Recognition of a Psychromonas STAS domain by a minibinder

The target is a STAS domain-containing protein from Psychromonas, and this sequence may represent one domain of it: MSNDLLLSLDLLLANLSEQTYPAIETYQAVNNVDLSQITKIDSAGVAYLVQIKTKYPALKLINASDKLRILAELYGVENLFEK

Its binding site is a largely helical surface, engaged by a 77-residue minibinder that starts from this sequence: GRFRIRVAAKTREVVDKLFLKMYRKVQKIGANFTKVKFFREDGLWNVVVDVEDKKGKVTEKQIKEIERELQEEAKNN

Predicted structure:
Amino acid sequence: MSNDLLLSLDLLLANLSEQTYPAIETYQAVNNVDLSQITKIDSAGVAYLVQIKTKYPALKLINASDKLRILAELYGVENLFEK
Amino acid sequence: GRFRIRVAAKTREVVDKLFLKMYRKVQKIGANFTKVKFFREDGLWNVVVDVEDKKGKVTEKQIKEIERELQEEAKNN
Repeated sequence: MSNDLLLSLDLLLANLSEQTYPAIETYQAVNNVDLSQITKIDSAGVAYLVQIKTKYPALKLINASDKLRILAELYGVENLFEK
Repeated sequence: GRFRIRVAAKTREVVDKLFLKMYRKVQKIGANFTKVKFFREDGLWNVVVDVEDKKGKVTEKQIKEIERELQEEAKNN
């Protein structure tokens, strides 16, 4: 059974507190993380995504916008996302 | 092989940027992250990363060079 999680707050340092975004371990049972609503990301947000993929390599980051992919390319991590 | 890299910086922003640079450098030499931990110690943000190279192509010298480069960059920021 596919378990998808939609992220709704932009992936910025101010939004990555324990009260707004879950700890990495919470993604244990998640198959896909849906990024369709994310329009802004900083280096803390990218690091958060890398930590998720590091702990759960099979988890997929889906529906990243073209804008988000361009920003990830600037950070050198465009290969994090599904096509 | 298995290796460990640690970098520390004064701000979370700097350590996050160095972490991403570490990710790129480690991927470029053909290794992968297997564990990541961020923490504060003595007023500094730290990141410790475990790295694995199952193909045996990566050397300790390459890993230490990456760590040295990143730590030097941290001092300049």

The binder's first helix lays Asp16, Phe19, Leu20 and Tyr23 across the target's Ser43, Ala44, Val46, Ala47, Val50, Tyr75 and Val77, while binder Arg24 reaches target Tyr75 and Gly76. Alongside, Phe33, Val36 and Phe38 of the binder's second strand cover the target's Gln51 and Thr54.

All structures and effects described here come from computation, not from experiment. Mutations are made in the binder, and each mutant is compared with its parent, the best design up to that point.

The double mutant Asn32Glu and Phe33Ile scores below the parent. Both positions lie in the second strand, where Phe33 rests against target Thr54 and Asn32 makes no lasting contact. The mutant cannot be placed reliably on the target, so neither the lost ring nor the added charge can be singled out.

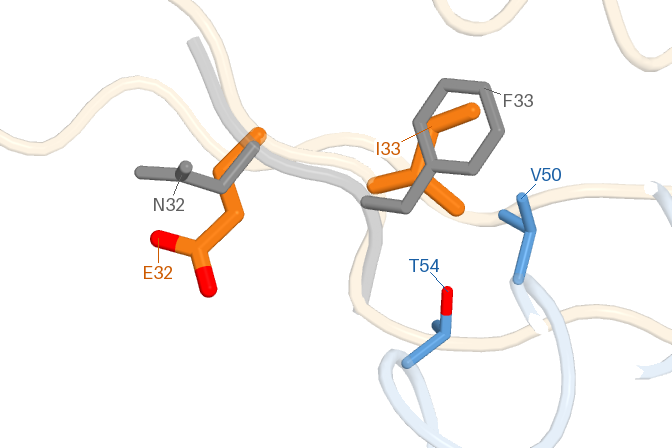
Phe33Ile and Asn32Glu beside target Val50 and Thr54, with old side chains in gray, new ones in orange and target residues in blue. Dashes in these pictures mark polar contacts in a single prediction; a bond that most other predictions lack is treated as absent in the text.

With Asp16Tyr, computed binding goes up, and this mutant becomes the parent. The aspartate, in the first helix, touches target Ser43 and Ala44. Tyrosine keeps these neighbors and also reaches Leu13 and Ala47. A broad aromatic ring probably covers this mostly nonpolar patch better than a short carboxylate, which is costly to remove from water.

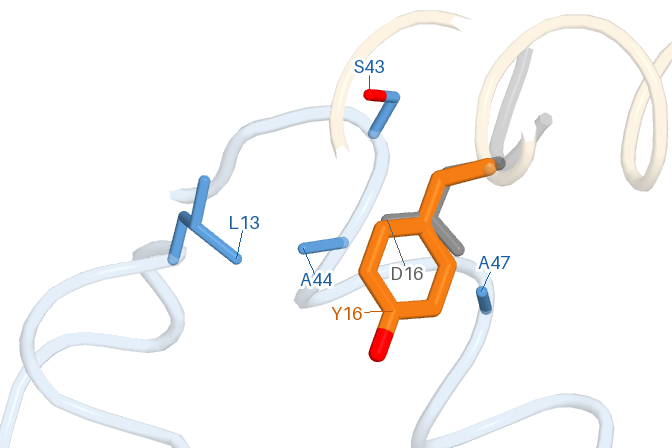
Asp16Tyr with target Leu13, Ser43, Ala44 and Ala47.

Arg24Val together with Arg40Phe raises computed binding, and both are carried forward. Arg24 forms a hydrogen bond to the backbone of target Tyr75 and lies against Gly76; valine gives up the bond but keeps the glycine contact. Position 40, in the second strand, has no stable contact with either side chain. A compact nonpolar group may suit the surface at Gly76, although this pair alone cannot assign the credit.

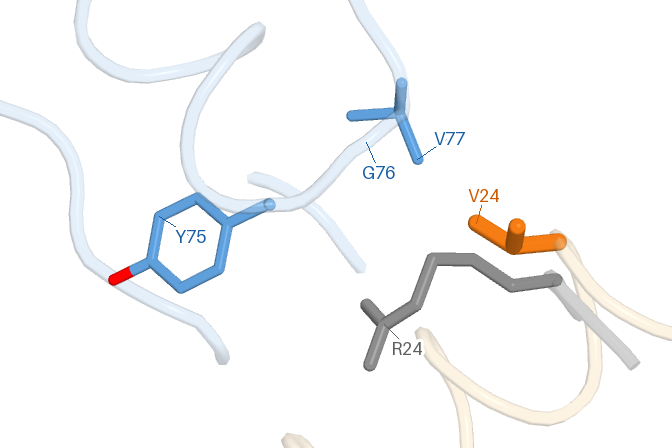
Arg24Val with target Tyr75, Gly76 and Val77.

The Arg68Lys mutant scores about level with the parent and is not retained. The exchange preserves a positive charge in the second helix, where neither residue steadily engages the target.

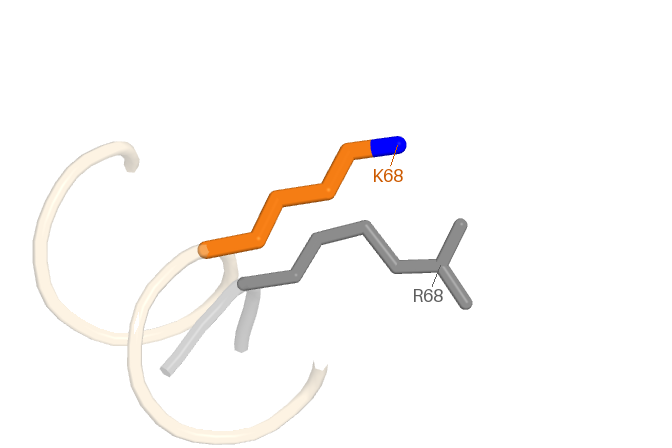
Arg68Lys, with no target residue close enough to be drawn.

Phe19Tyr sends computed binding sharply down. In the parent, this ring of the first helix sits on target Ala47 and Val50, whereas the mutant has no dependable modelled placement. Since tyrosine adds only a hydroxyl, the likely explanation is that this nonpolar spot offers the group too little room or no hydrogen-bonding partner.

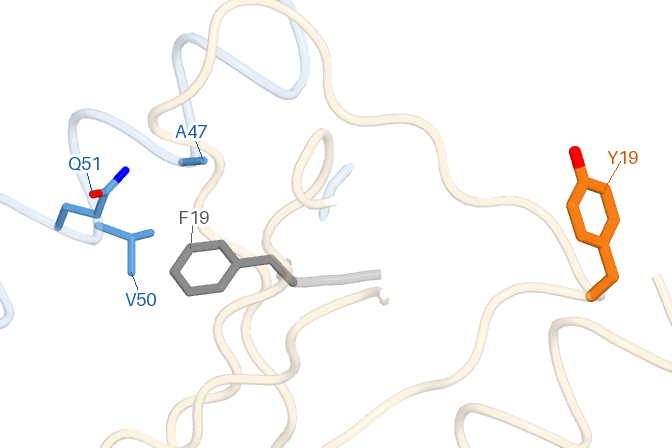
Phe19Tyr laid onto the parent's pose, with target Ala47, Val50 and Gln51.

A mutant carrying Phe19Val and Gln27Asn scores far below the parent. Valine loses the contact with target Val50 and only grazes Ala47. Further along the helix, glutamine and asparagine both just brush target Asn79. The contacts point to lost packing at position 19, though the mutations are not separated. Read with the tyrosine result, this suggests a site that needs both the bulk of phenylalanine and its nonpolar edge.

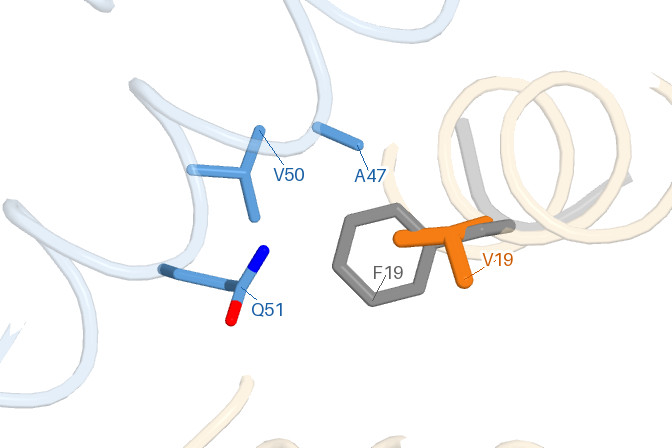
Phe19Val with target Ala47, Val50 and Gln51.

Combining Phe40Arg with Val51Ile leaves computed binding essentially unchanged, and the parent stays. These positions, in the second and third strands, make no persistent target contact before or after. Unless the effects cancel, Phe40 contributes little, which hints that Val24 accounts for the earlier gain.

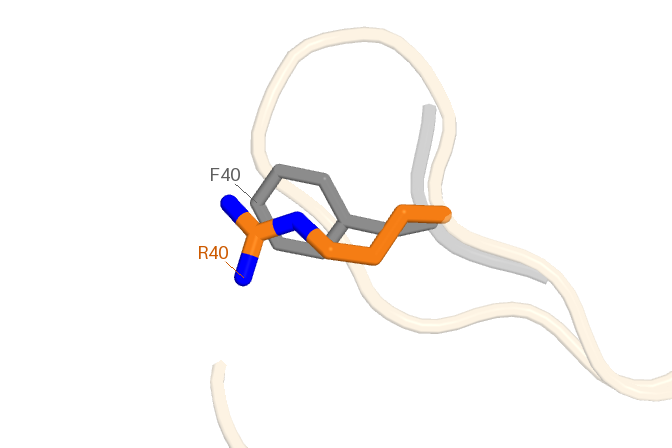
Phe40Arg, with no target residue near enough to show.

Computed binding falls with Tyr23Leu. From the first helix, the tyrosine spans target Val50, Val77 and, in this parent, Leu80. Leucine reaches only Val50, and binder Phe33 also loses its contact with target Thr54. Nonpolar character alone seems insufficient here, with the longer aromatic side chain better able to bridge these aliphatic residues.

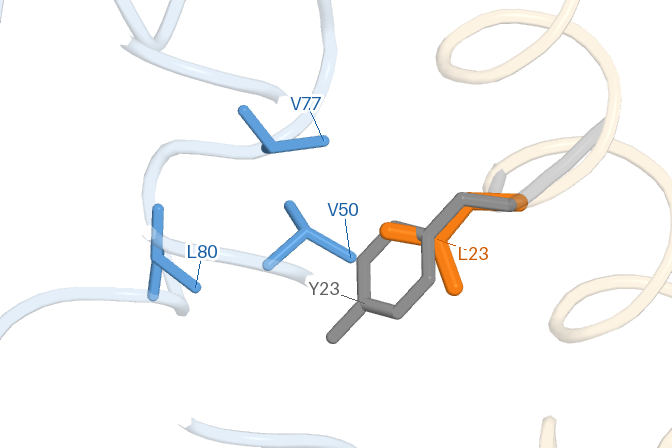
Tyr23Leu with target Val50, Val77 and Leu80.

Lys25Leu and Trp45Pro together score about the same as the parent and are set aside. Neither position 25 in the first helix nor position 45 in the third strand holds a steady target contact in either design. Proline often disrupts a strand, however, so an unchanged interface prediction is no assurance of an equally stable fold.

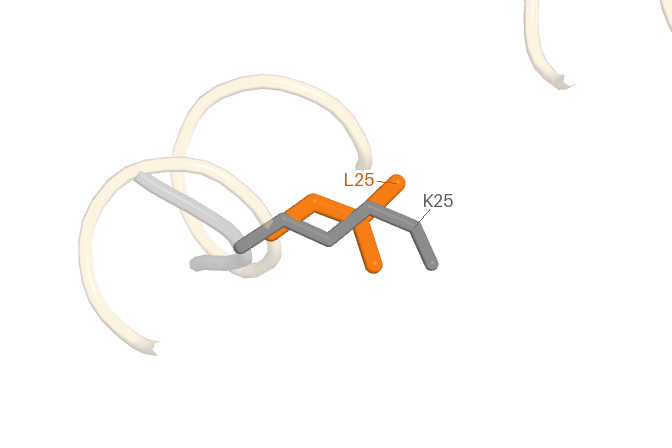
Lys25Leu, with no target residue within drawing distance.

The pairing of Arg12Leu with Phe38Tyr lowers computed binding. Arg12, in the first helix, leans on target Leu13 in the parent, a contact that the shorter leucine does not maintain. In the second strand, either aromatic ring at position 38 lies against target Gln51. Binder Leu20 also slips off target Ala47. Lost reach at position 12 is a plausible cause, but a cost from the new hydroxyl cannot be excluded.

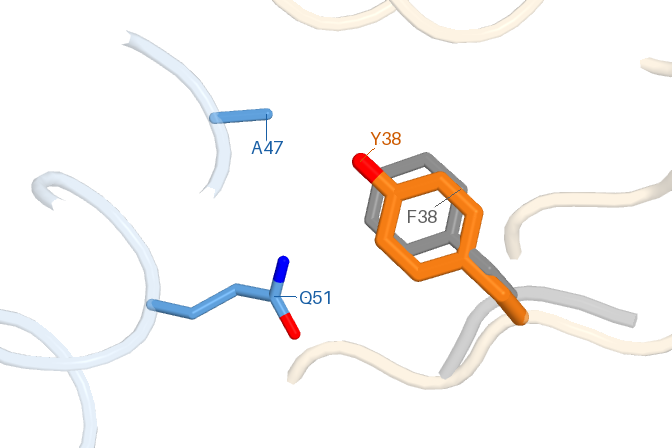
Phe38Tyr with target Ala47 and Gln51.

The reversion Tyr16Asp scores below the parent. Aspartate still touches target Ser43, Ala44 and Ala47 but falls short of Leu13, and a new contact between binder Lys17 and target Ser43 does not make up the difference. The exchange thus favors tyrosine in both directions, and its reach to Leu13 is the consistent distinction.

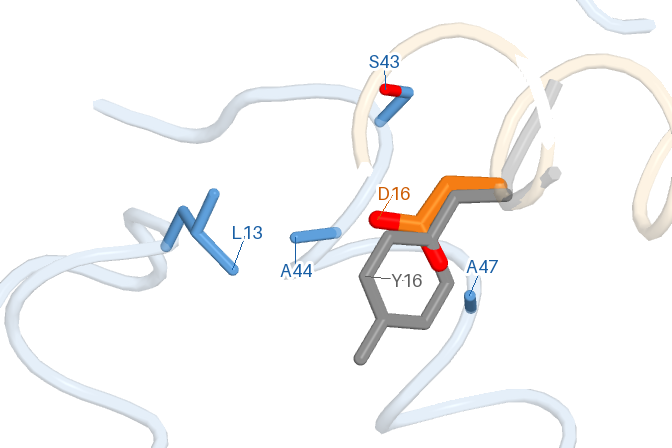
Tyr16Asp with target Leu13, Ser43, Ala44 and Ala47.

When Phe33Leu accompanies Phe38Tyr, computed binding drops steeply. Leucine only skims target Thr54, on which Phe33 rests, while Tyr38 stays against Gln51. The helix contacts shift too: binder Tyr16 loses target Ser43, Lys17 picks it up, and Phe19 gains target Gln51. The loss exceeds that of the earlier mutant containing Tyr38, which casts suspicion on the removal of the ring at position 33 without isolating it.

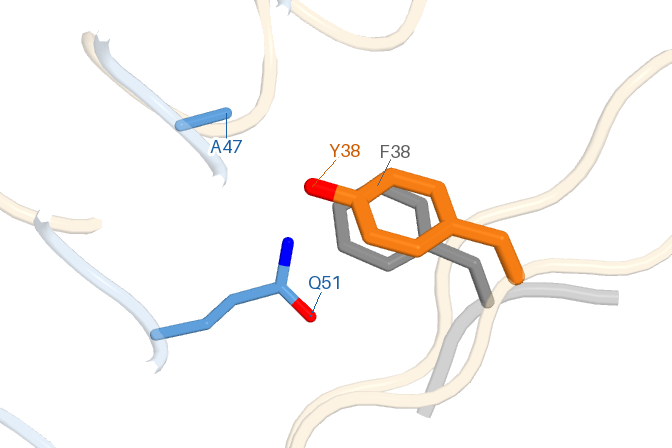
Phe38Tyr alongside target Ala47 and Gln51.

Gly1Ser with Val51Ile scores above the parent, and both mutations are kept. Neither position, in the first and third strands respectively, has a stable target contact before or after. Elsewhere, binder Phe33 gains target Val50 and binder Leu20 loses Ala47, but the same shifts occur in the lower-scoring Arg12Leu and Phe38Tyr mutant. The contacts therefore do not explain the gain, and neither mutation can be credited alone.

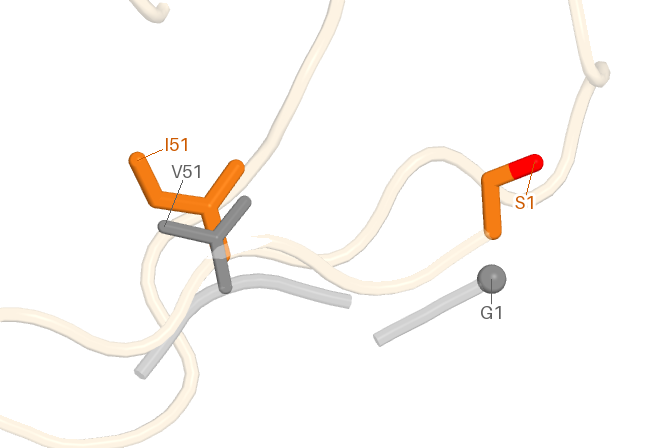
Gly1Ser and Val51Ile, with no target residue close enough to appear.

The Phe33Leu and Val36Tyr mutant falls far below its parent. Leucine gives up the ring's contact with target Val50 and has only a glancing one with Thr54. Tyr36 retains the valine's contacts with target Gln51 and Thr54 and adds a hydrogen bond to the Gln51 backbone. In the helix, Phe19 gains target Gln51, but Tyr16 loses target Ser43 and Tyr23 loses target Leu80. The new bond apparently cannot offset the disturbed packing, to which either mutation may contribute.

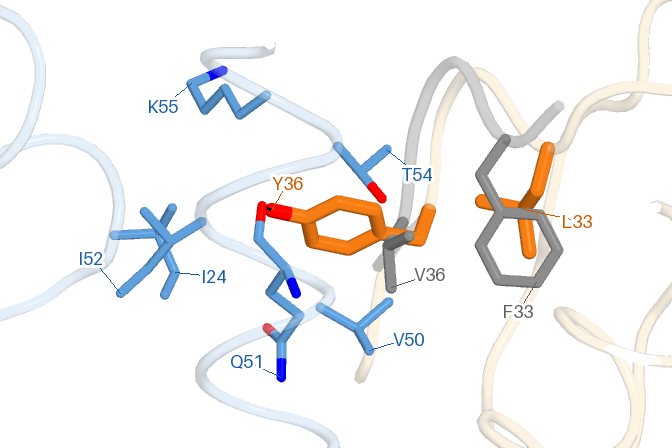
Val36Tyr and Phe33Leu with the target's Ile24, Val50, Gln51, Ile52, Thr54 and Lys55.

Gln27Leu makes no appreciable difference to computed binding, so the parent stands. Both side chains make only marginal contact with target Asn79, and this edge of the interface seems indifferent to the choice between an amide and a hydrocarbon.

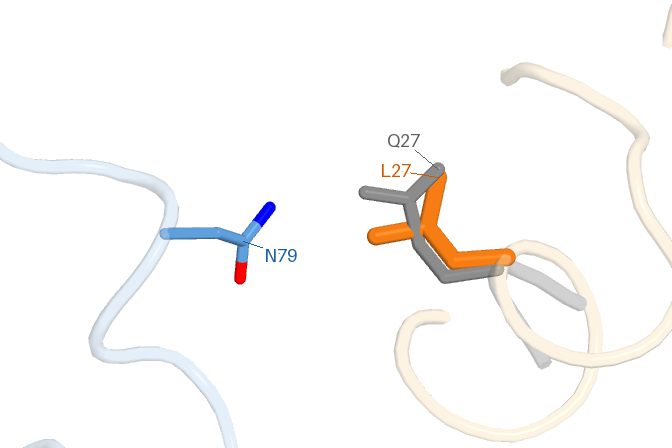
Gln27Leu with target Asn79.

On making the reversion Val24Arg, computed binding goes down. Arginine recovers its hydrogen bond to the backbone of target Tyr75 and, like valine, contacts Gly76. However, binder Tyr23 comes away from target Leu80 and Phe33 from target Val50, while Leu20 regains target Ala47. This single mutation isolates the advantage of valine, which may let the neighboring rings settle more closely than the long, charged arginine does.

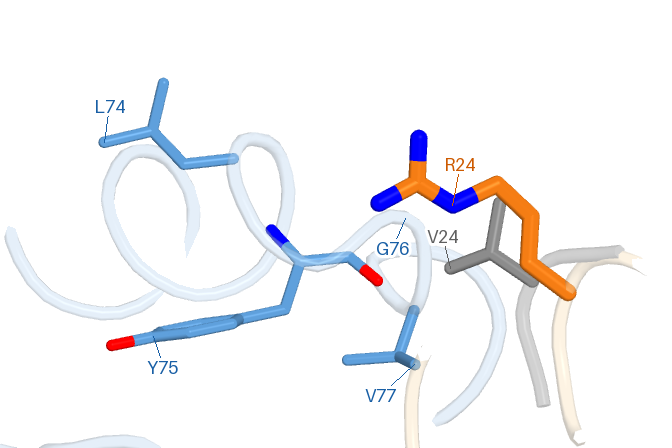
Val24Arg with target Leu74, Tyr75, Gly76 and Val77.

The best design overall carries Gly1Ser, Asp16Tyr, Arg24Val, Arg40Phe and Val51Ile. It scores far above the starting design, and its interface is predicted with confidence.

Its sequence is: SRFRIRVAAKTREVVYKLFLKMYVKVQKIGANFTKVKFFFEDGLWNVVVDIEDKKGKVTEKQIKEIERELQEEAKNN

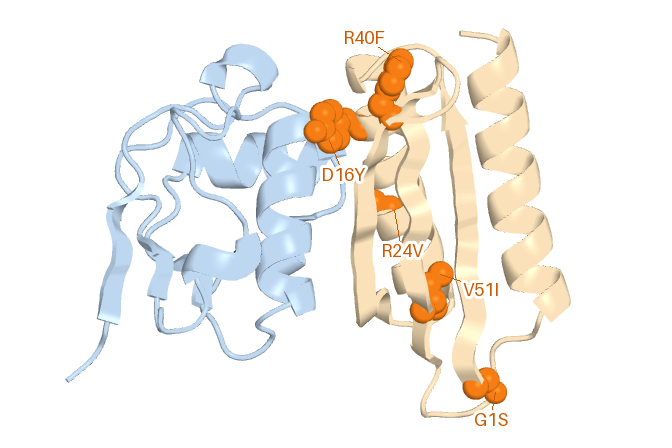
The whole final complex, with the target in pale blue, the binder in pale orange and the side chains that differ from the start as orange spheres.

For this target, the predictions favor a helix presenting a well-fitted aromatic and nonpolar face. Binder position 16 does better with a tyrosine that extends from the target's Ser43, Ala44 and Ala47 to Leu13. Position 19 calls for phenylalanine over target Ala47 and Val50, position 23 for a tyrosine spanning target Val50, Val77 and Leu80, and position 24 for a compact valine beside target Gly76. Leu20, which is never varied, fills in against target Ser43, Val46 and Tyr75, while binder Arg12 and Glu13 lean on target Leu13. On the binder's strand, Phe33, Val36 and Phe38 are the favored cover for target Val50, Gln51 and Thr54, although that evidence comes only from double mutants.

The predictions argue against aspartate at position 16, a hydroxyl or a much smaller side chain at 19, and an aliphatic replacement for the ring at 23 and probably at 33. Above all, they favor preserving close packing across the helix and strand over gaining a hydrogen bond to the target's backbone at its expense.